# A nanobody against the C2 domain-containing protein of Rotaria magnacalcarata

The nanobody covers a face of beta strands and neighboring loops on the C2 domain-containing protein of Rotaria magnacalcarata. Aliphatic side chains lie among charged and polar ones here, beside a histidine-rich loop.

Target sequence: MILTILFFFRKSTHGINIGQVEIEAAYWPSRQQLSLTIVRVNHLQSERLLIAPETYIEIVFQSPFDIYETKRTKVADRSFNPRFDEEFIFQIPETITFSDTTTDLIFLEKSSLHHHPVVLGVLTLSKHTDWFPVRKFWTDVAENPGIKLKDRFLFEGSIYD

Starting nanobody: QVQLVESGGGLVQAGGSLRLSCAASGSISRFYNVGWYRQAPGKQRELVAVINIGGRKYYADSVEGRSTISSDNAKNTVYLQLSSLKPEDTAVYYCNAQSYWGDEGGELEKYWGQGTQVTVSS

Folding the sequences together gives this model.
Amino acid sequence: MILTILFFFRKSTHGINIGQVEIEAAYWPSRQQLSLTIVRVNHLQSERLLIAPETYIEIVFQSPFDIYETKRTKVADRSFNPRFDEEFIFQIPETITFSDTTTDLIFLEKSSLHHHPVVLGVLTLSKHTDWFPVRKFWTDVAENPGIKLKDRFLFEGSIYD
Amino acid sequence: QVQLVESGGGLVQAGGSLRLSCAASGSISRFYNVGWYRQAPGKQRELVAVINIGGRKYYADSVEGRSTISSDNAKNTVYLQLSSLKPEDTAVYYCNAQSYWGDEGGELEKYWGQGTQVTVSS
Repeated sequence: MILTILFFFRKSTHGINIGQVEIEAAYWPSRQQLSLTIVRVNHLQSERLLIAPETYIEIVFQSPFDIYETKRTKVADRSFNPRFDEEFIFQIPETITFSDTTTDLIFLEKSSLHHHPVVLGVLTLSKHTDWFPVRKFWTDVAENPGIKLKDRFLFEGSIYD
Repeated sequence: QVQLVESGGGLVQAGGSLRLSCAASGSISRFYNVGWYRQAPGKQRELVAVINIGGRKYYADSVEGRSTISSDNAKNTVYLQLSSLKPEDTAVYYCNAQSYWGDEGGELEKYWGQGTQVTVSS
């Protein structure tokens, strides 16, 4: 079932929903690693999209105190339901507790009209997010080391759009 | 090559307010975060406030409750509103941005402005 915004434009930091990303995550404390798999995005919707776009996801893994690591998926063929099936490994600094880390997923359109990619949506995986299902998921990943956990979450709009 | 230009600094009386601007020469949508640091004479540079692409904001304890960071995408500009200013807020304020559009994975590319002076008189 598609979650669809059924009403007119609103001025909010919670922008128009851009579909659901399906992810798997596992925390491996013996290696101090986060494994994050980007499976797919379903039901991509945007007022601007006339035809299915080529898309990818930029992943920004943030430890406290401005330590960052970035990775990105391959560009998916044009689809409103792109599939990625890519696993990424992030190194957690030894002085940092995994539950204090944040991972931002930036859903991007590769645009031939613009020289730059266009942001379609953002999802923040954090124990501090306002959104309880995401907060619970990230906490569960931290508390269940060595277990792959899978869930689906809606993207939100970028505050720079 | 993106340039960051700060403005809005100046001399202000204690208790007053200022709005600092950080204008980017290109689209700010390329930045994972944009923030403000400050450096007072004889002190190390310290983080003041940061906003990231998902809307998450962080404020240093020293300005919590009297500052607001925001962005205007149409103007490619990030703002820092400071209120209830104190003499200890006197410093050069620097804009900093970190970009996710860099090469392959690893670290974010960092950009710094040249700074704008804020002086708070008692």

All structures and binding effects are computed, and none has been tested experimentally. Numbering is sequential along each chain, with no antibody scheme applied.

## Step 1: I53L/Y100W

Variant I53L/Y100W is predicted to bind about as well as the starting design. In CDR2, Leu53 keeps the isoleucine's contacts with target Ile106, Val119, Val122 and Tyr160, and its backbone bond to Ile159. In CDR3, Trp100 stays against target Ile106 but trades target Leu108 for Glu58. The starting sequence remains the working design.

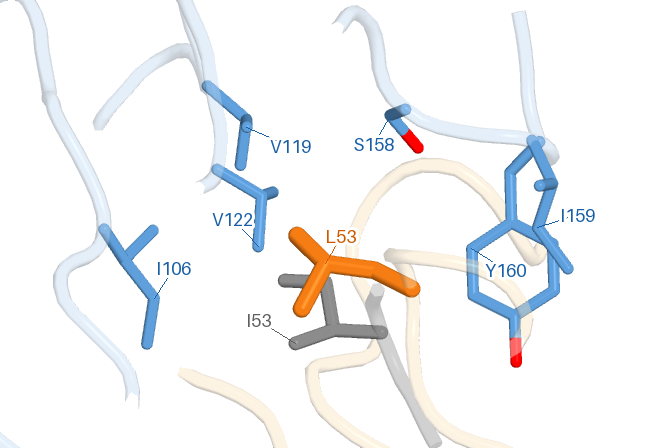
I53L, with the old side chain gray, the new one orange, and target residues including Ile106, Val119 and Tyr160 blue. Throughout, dashed lines are the polar contacts of just the one model drawn; the description keeps to bonds found in a majority of the models.

## Step 2: Y100F/G102S

With Y100F/G102S, the nanobody is predicted to bind more strongly than the working design. Phe100 retains target Ile106 and Leu108, adds Glu58 and Val119, and makes a backbone hydrogen bond to Arg72. Binder Ser102, like the glycine, only grazes that arginine. Shedding the hydroxyl may suit this largely aliphatic patch, though neither replacement is tested alone. Both are carried forward.

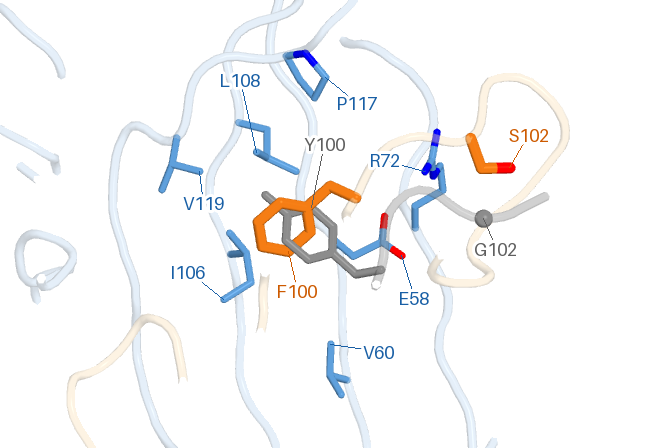
Y100F/G102S with target Glu58, Arg72, Ile106, Leu108 and Val119.

## Step 3: G106S

The computed outcome for G106S is a gain over the working design. The CDR3 glycine hardly engages the target, whereas serine hydrogen-bonds with target Thr70, including its backbone, and rests against Lys71 and Arg72. A small polar side chain probably fastens the loop to this strand, and serine is also less flexible than glycine. It is kept.

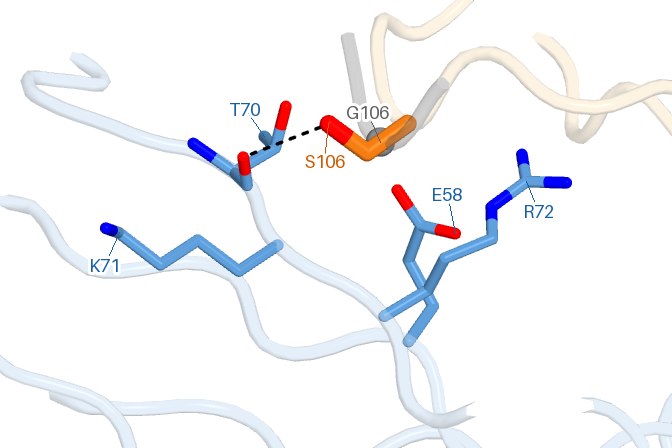
G106S with target Glu58, Thr70, Lys71 and Arg72.

## Step 4: S29E/D103F

After S29E/D103F, the complex is expected to form less readily. Binder Glu29 still touches target Tyr160, and binder Phe103 keeps the backbone bond to target Arg72, so their own contacts do not explain the loss. Nearby, binder Phe100 leaves target Pro117 and binder Trp101 loses its bond to Arg72, suggesting a disturbed CDR3. The pair is dropped.

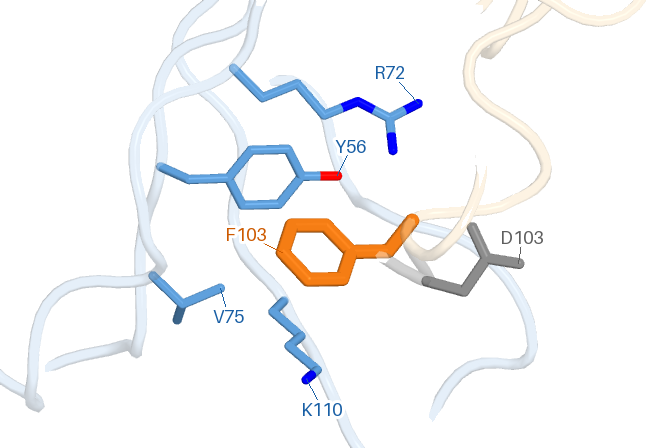
D103F with target Tyr56, Arg72, Val75 and Lys110.

## Step 5: Y32M

Variant Y32M is modeled as a severely compromised binder and is discarded. In CDR1, Tyr32 lies against target Val60, Ile67, Asp104 and Ile106 and hydrogen-bonds to Gln62 and Asp104. Methionine keeps only the packing with Asp104 and Ile106, and the nanobody shifts. This mixed site seems to need both the broad ring and its hydroxyl.

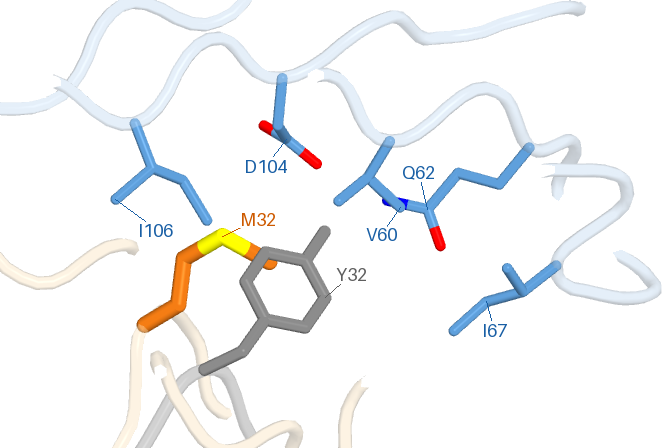
Y32M with target Val60, Gln62, Ile67, Asp104 and Ile106.

## Step 6: G55W/L108A

With G55W/L108A, predicted binding is far weaker than the working design's. Binder Trp55 reaches target Gly157, Ser158 and Ile159, where glycine only brushed Ile159, while binder Ala108 gives up the leucine's contact with target Thr70. The nanobody moves, and its Ser106 loses the bond to Thr70's backbone. Added bulk in CDR2 or lost support in CDR3 could be responsible. Neither replacement is kept.

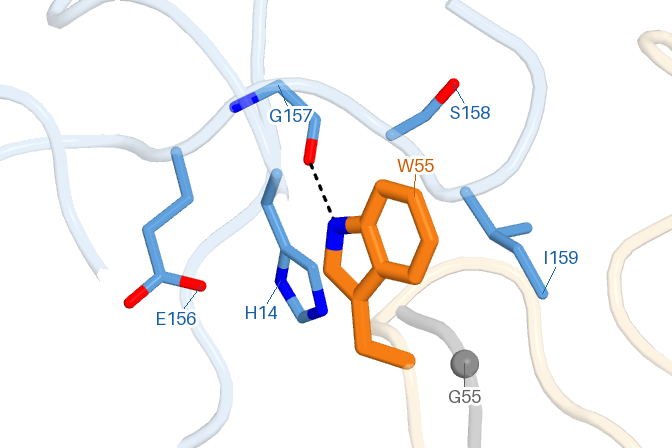
G55W with target Gly157, Ser158 and Ile159.

## Step 7: S102R/S106G

The computed outcome for S102R/S106G is a large loss. Binder Arg102 gains a salt bridge to target Glu58 but abandons the serine's contacts with His115 and Pro117. Returning binder position 106 to glycine removes the hold on target Thr70, Lys71 and Arg72. Given step 3, that reversal probably contributes. Both serines stay.

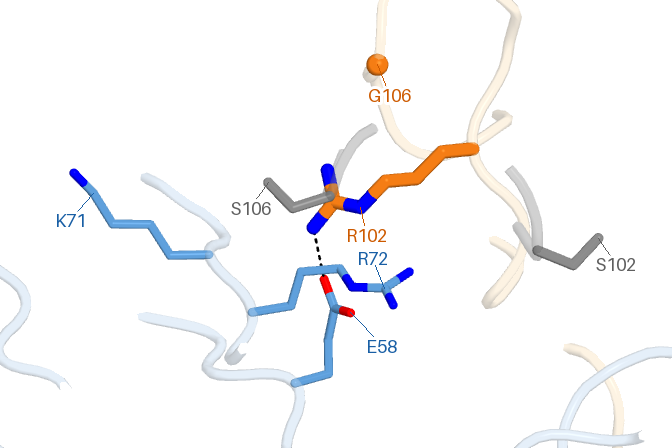
S102R/S106G with target Glu58, Lys71 and Arg72, the old binder overlaid on the new pose.

## Step 8: Y32H/E107D

After Y32H/E107D, the complex is expected to form much less readily. Binder His32 preserves the hydrogen bonds to target Gln62 and Asp104 but misses Ile67, and binder Asp107 loses a marginal contact with target Thr70. The nanobody repositions, breaking the salt bridge from its Arg56 to Asp104. Hydrogen bonding alone may not substitute for tyrosine, although E107D could share the blame. The pair is rejected.

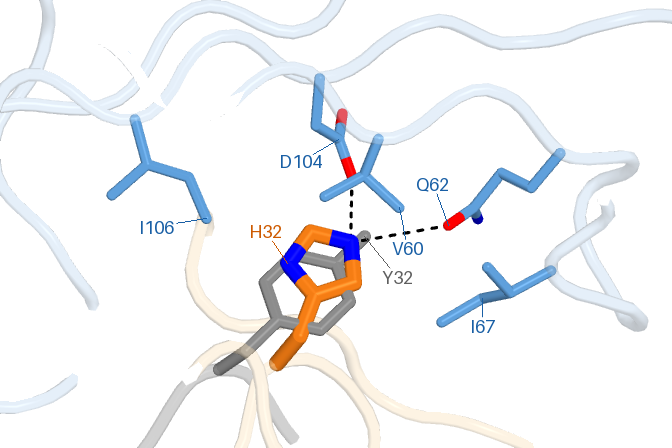
Y32H with target Val60, Gln62, Ile67 and Asp104.

## Step 9: Y32I/F100E

Variant Y32I/F100E is modeled as a much poorer binder and is set aside. Binder Ile32 keeps nonpolar contact with target Val60, Ile67 and Ile106 but cannot supply the tyrosine's hydrogen bonds. Binder Glu100 finds no stable partner where phenylalanine covered a broad patch. A carboxylate is probably ill suited to aliphatic surface beside target Glu58.

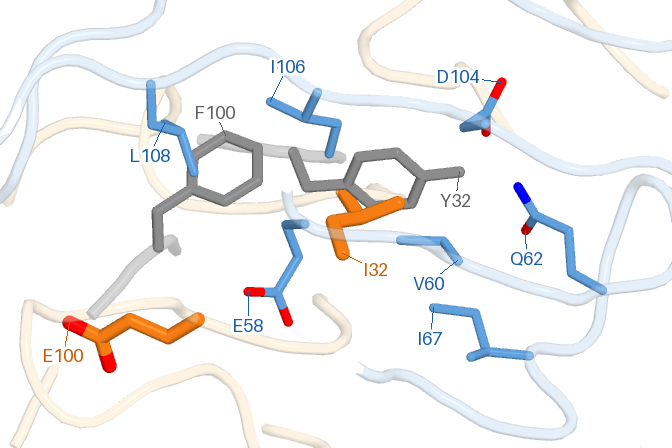
Y32I/F100E with target Glu58, Val60, Gln62, Asp104 and Ile106.

## Step 10: Y32R/V34L

With Y32R/V34L, the nanobody is predicted to bind far more weakly. Its Arg32 forms a salt bridge with target Asp104 but loses Gln62 and Ile67, and the binding orientation changes. Binder position 34 only skims target Tyr160 either way. Charge pairing apparently does not make up for the tyrosine's fit, and the working design stands.

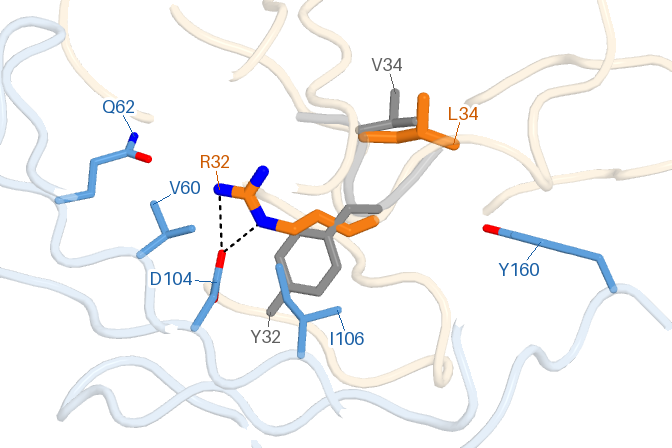
Y32R/V34L with target Gln62, Asp104 and Tyr160, the old binder overlaid on the new pose.

## Step 11: W101T/G105T

Against the working design, W101T/G105T gives a predicted gain. Both CDR3 positions bond to target Arg72 through their backbones before and after, so the contacts offer no explanation. Beta-branched threonine may help the loop hold its bound shape. Both replacements are adopted.

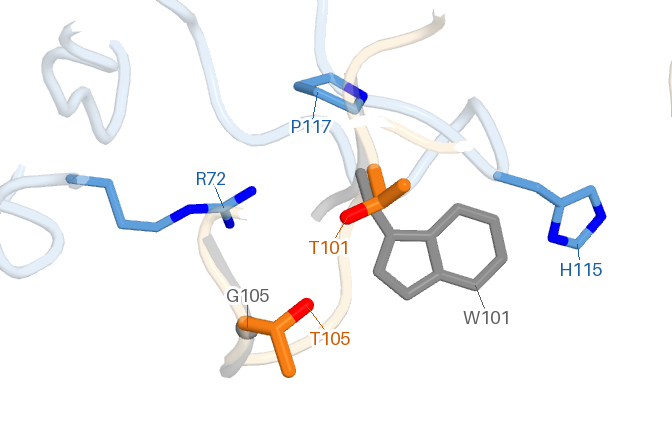
W101T/G105T with target Arg72, His115 and Pro117.

## Step 12: I28L/R30S/N52F

After I28L/R30S/N52F, the complex is expected to form more readily. Binder Leu28 and Ser30 keep their predecessors' contacts with target Tyr160 and His116, respectively. Binder Phe52 exchanges the asparagine's hydrogen bond to target Asp104 for contact with Phe65, while binder Arg56 gains a bond to target Gln62. Aromatic pairing is a plausible contributor, but it is not isolated here. All three are carried forward.

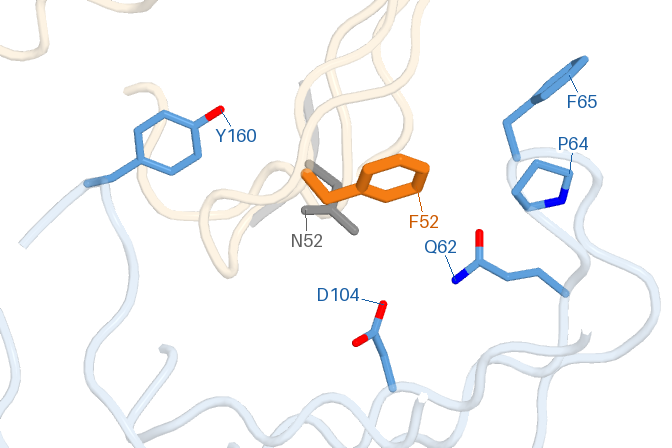
N52F with target Gln62, Pro64, Phe65 and Asp104.

## Step 13: F100I

Variant F100I is modeled as equivalent to the working design. Isoleucine loses target Glu58 and Val119 but retains Ile106, Leu108, Pro117 and the backbone bond to His116. Nonpolar coverage seems to matter more here than aromaticity. The binder keeps Phe100.

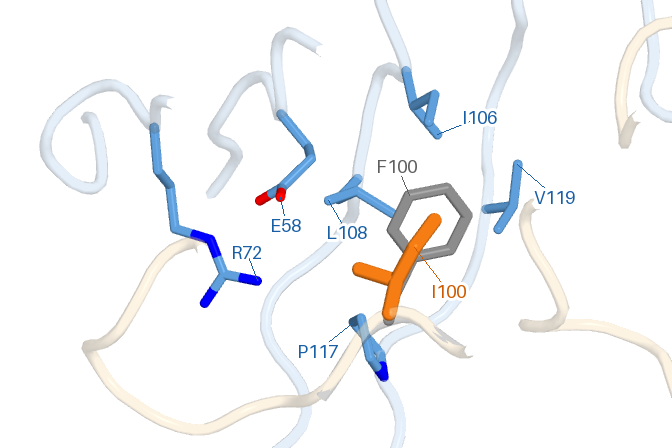
F100I with target Ile106, Leu108, Pro117 and Val119.

## Step 14: V34Y/F100L/S106T

With V34Y/F100L/S106T, predicted binding weakens. Of the phenylalanine's target partners, binder Leu100 holds only Ile106 and Pro117. Binder Thr106 keeps most of the serine's bonding to target Thr70, and binder Tyr34, like valine, scarcely reaches target Tyr160. Thinner packing at position 100 may contribute, though the effects cannot be separated. None is retained.

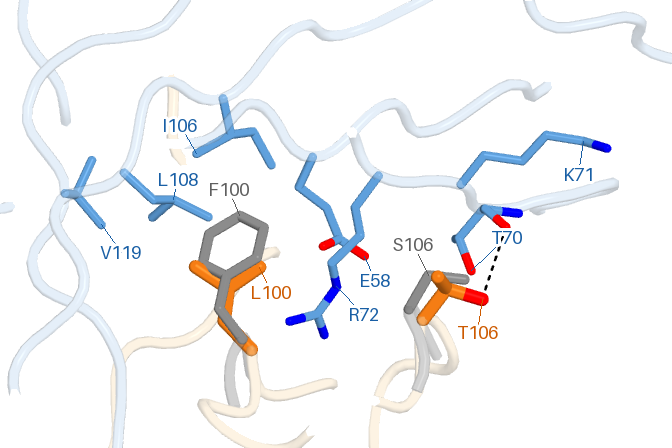
F100L/S106T with target Thr70, Lys71, Ile106 and Leu108.

## Step 15: T101S

The computed outcome for T101S is a wash. Serine preserves the backbone bond to target Arg72 but loses the threonine's contact with His115. Neighboring binder Ser102 also sheds bonds to target His114 and His115, suggesting that these add little. Thr101 remains in the working design.

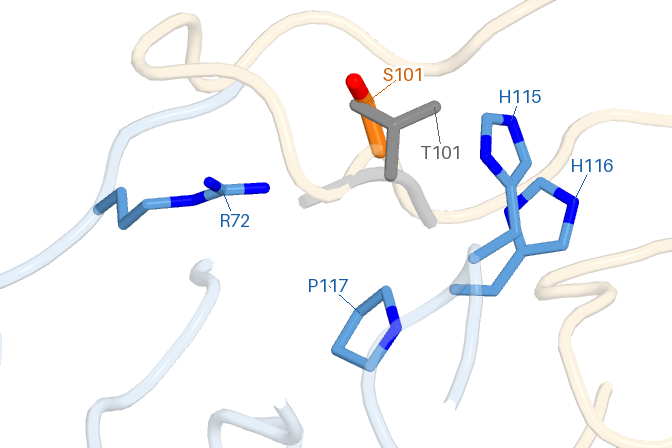
T101S with target Arg72, His115, His116 and Pro117.

## Step 16: F100K/L108E

After F100K/L108E, the complex is expected to form less readily. Binder Lys100 pairs with target Glu58 but leaves the aliphatic patch. Binder Glu108, replacing a lightly engaged leucine, brings negative charge near target Asp66. The nanobody shifts, and its Tyr32 loses the bonds to target Gln62 and Asp104. Lost packing and repulsion may both count, and the pair is dropped.

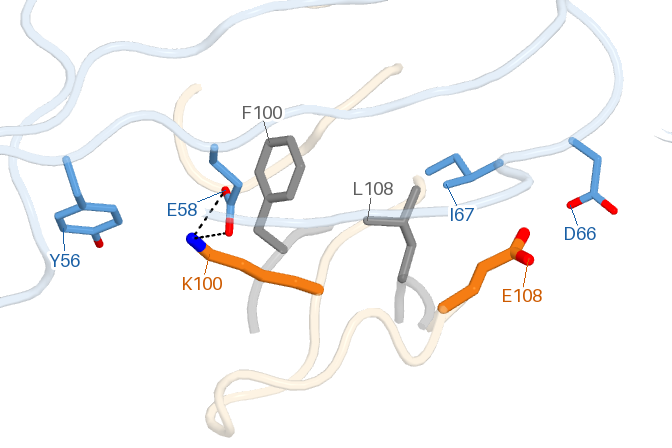
F100K/L108E with target Glu58, Asp66 and Ile67, the old binder overlaid on the new pose.

## Step 17: T101G

Variant T101G is predicted to roughly match the working design. Glycine gives up target Arg72 and His115, while binder Asp103 picks up target Tyr56, Val75 and Lys110. The loop appears to compensate by rearranging. The replacement is not adopted.

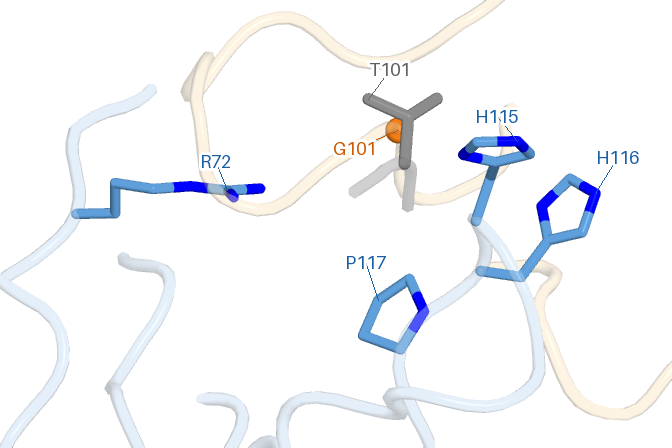
T101G with target Arg72, His115, His116 and Pro117.

## Step 18: F52H

With F52H, the nanobody is predicted to bind about as strongly as the working design. Histidine trades contact with target Phe65 for a hydrogen bond to Gln62, which binder Arg56 relinquishes. This edge of the site seems to accept either a polar or a nonpolar ring. The binder retains Phe52.

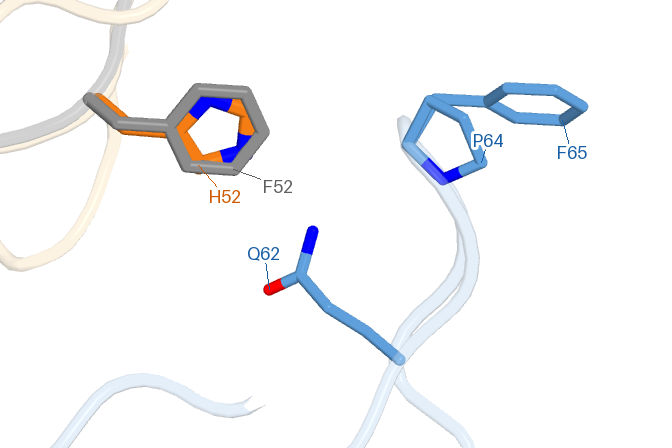
F52H with target Gln62, Pro64 and Phe65.

## The resulting design

The best design overall comes from step 12 and carries I28L/R30S/N52F/Y100F/W101T/G102S/G105T/G106S. It is predicted to bind far better than the start, with a confidently modeled interface.

Final sequence: QVQLVESGGGLVQAGGSLRLSCAASGSLSSFYNVGWYRQAPGKQRELVAVIFIGGRKYYADSVEGRSTISSDNAKNTVYLQLSSLKPEDTAVYYCNAQSFTSDETSELEKYWGQGTQVTVSS

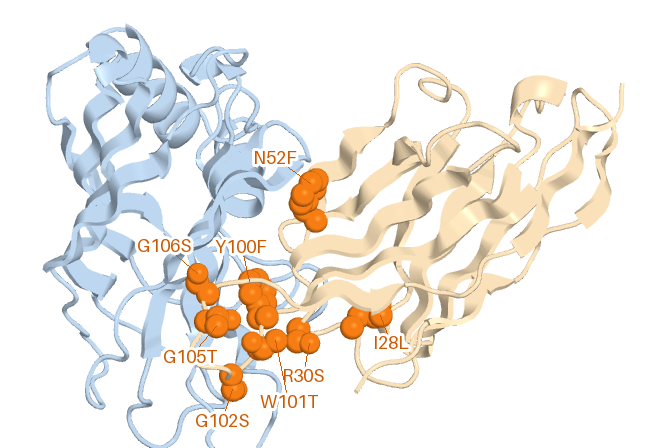
The final complex, with the target pale blue, the binder pale orange, and side chains that differ from the start as orange spheres.

## What this target wants from a binder

The predictions favor tyrosine at binder position 32, covering target Val60, Ile67 and Ile106 while bonding to Gln62 and Asp104. Every variant lacking it fares far worse, though only methionine is tested alone. At binder position 100, they favor a hydrophobic side chain, phenylalanine or isoleucine, that reaches both target Ile106 and Leu108. At binder position 106, they favor serine, bonded to target Thr70.

In the modeled CDR2, Ile53 covers target Val119 and Val122, and the binder's Arg56 pairs with target Asp104. Binder position 52 accepts phenylalanine or histidine, and position 101 accepts threonine, serine or glycine.

The predictions argue against glycine at binder position 106 and, less directly because the replacements come in pairs, against charge at 100, bulk at 55, and alanine or glutamate at 108. They give no support to trading established packing and hydrogen bonds for a new salt bridge.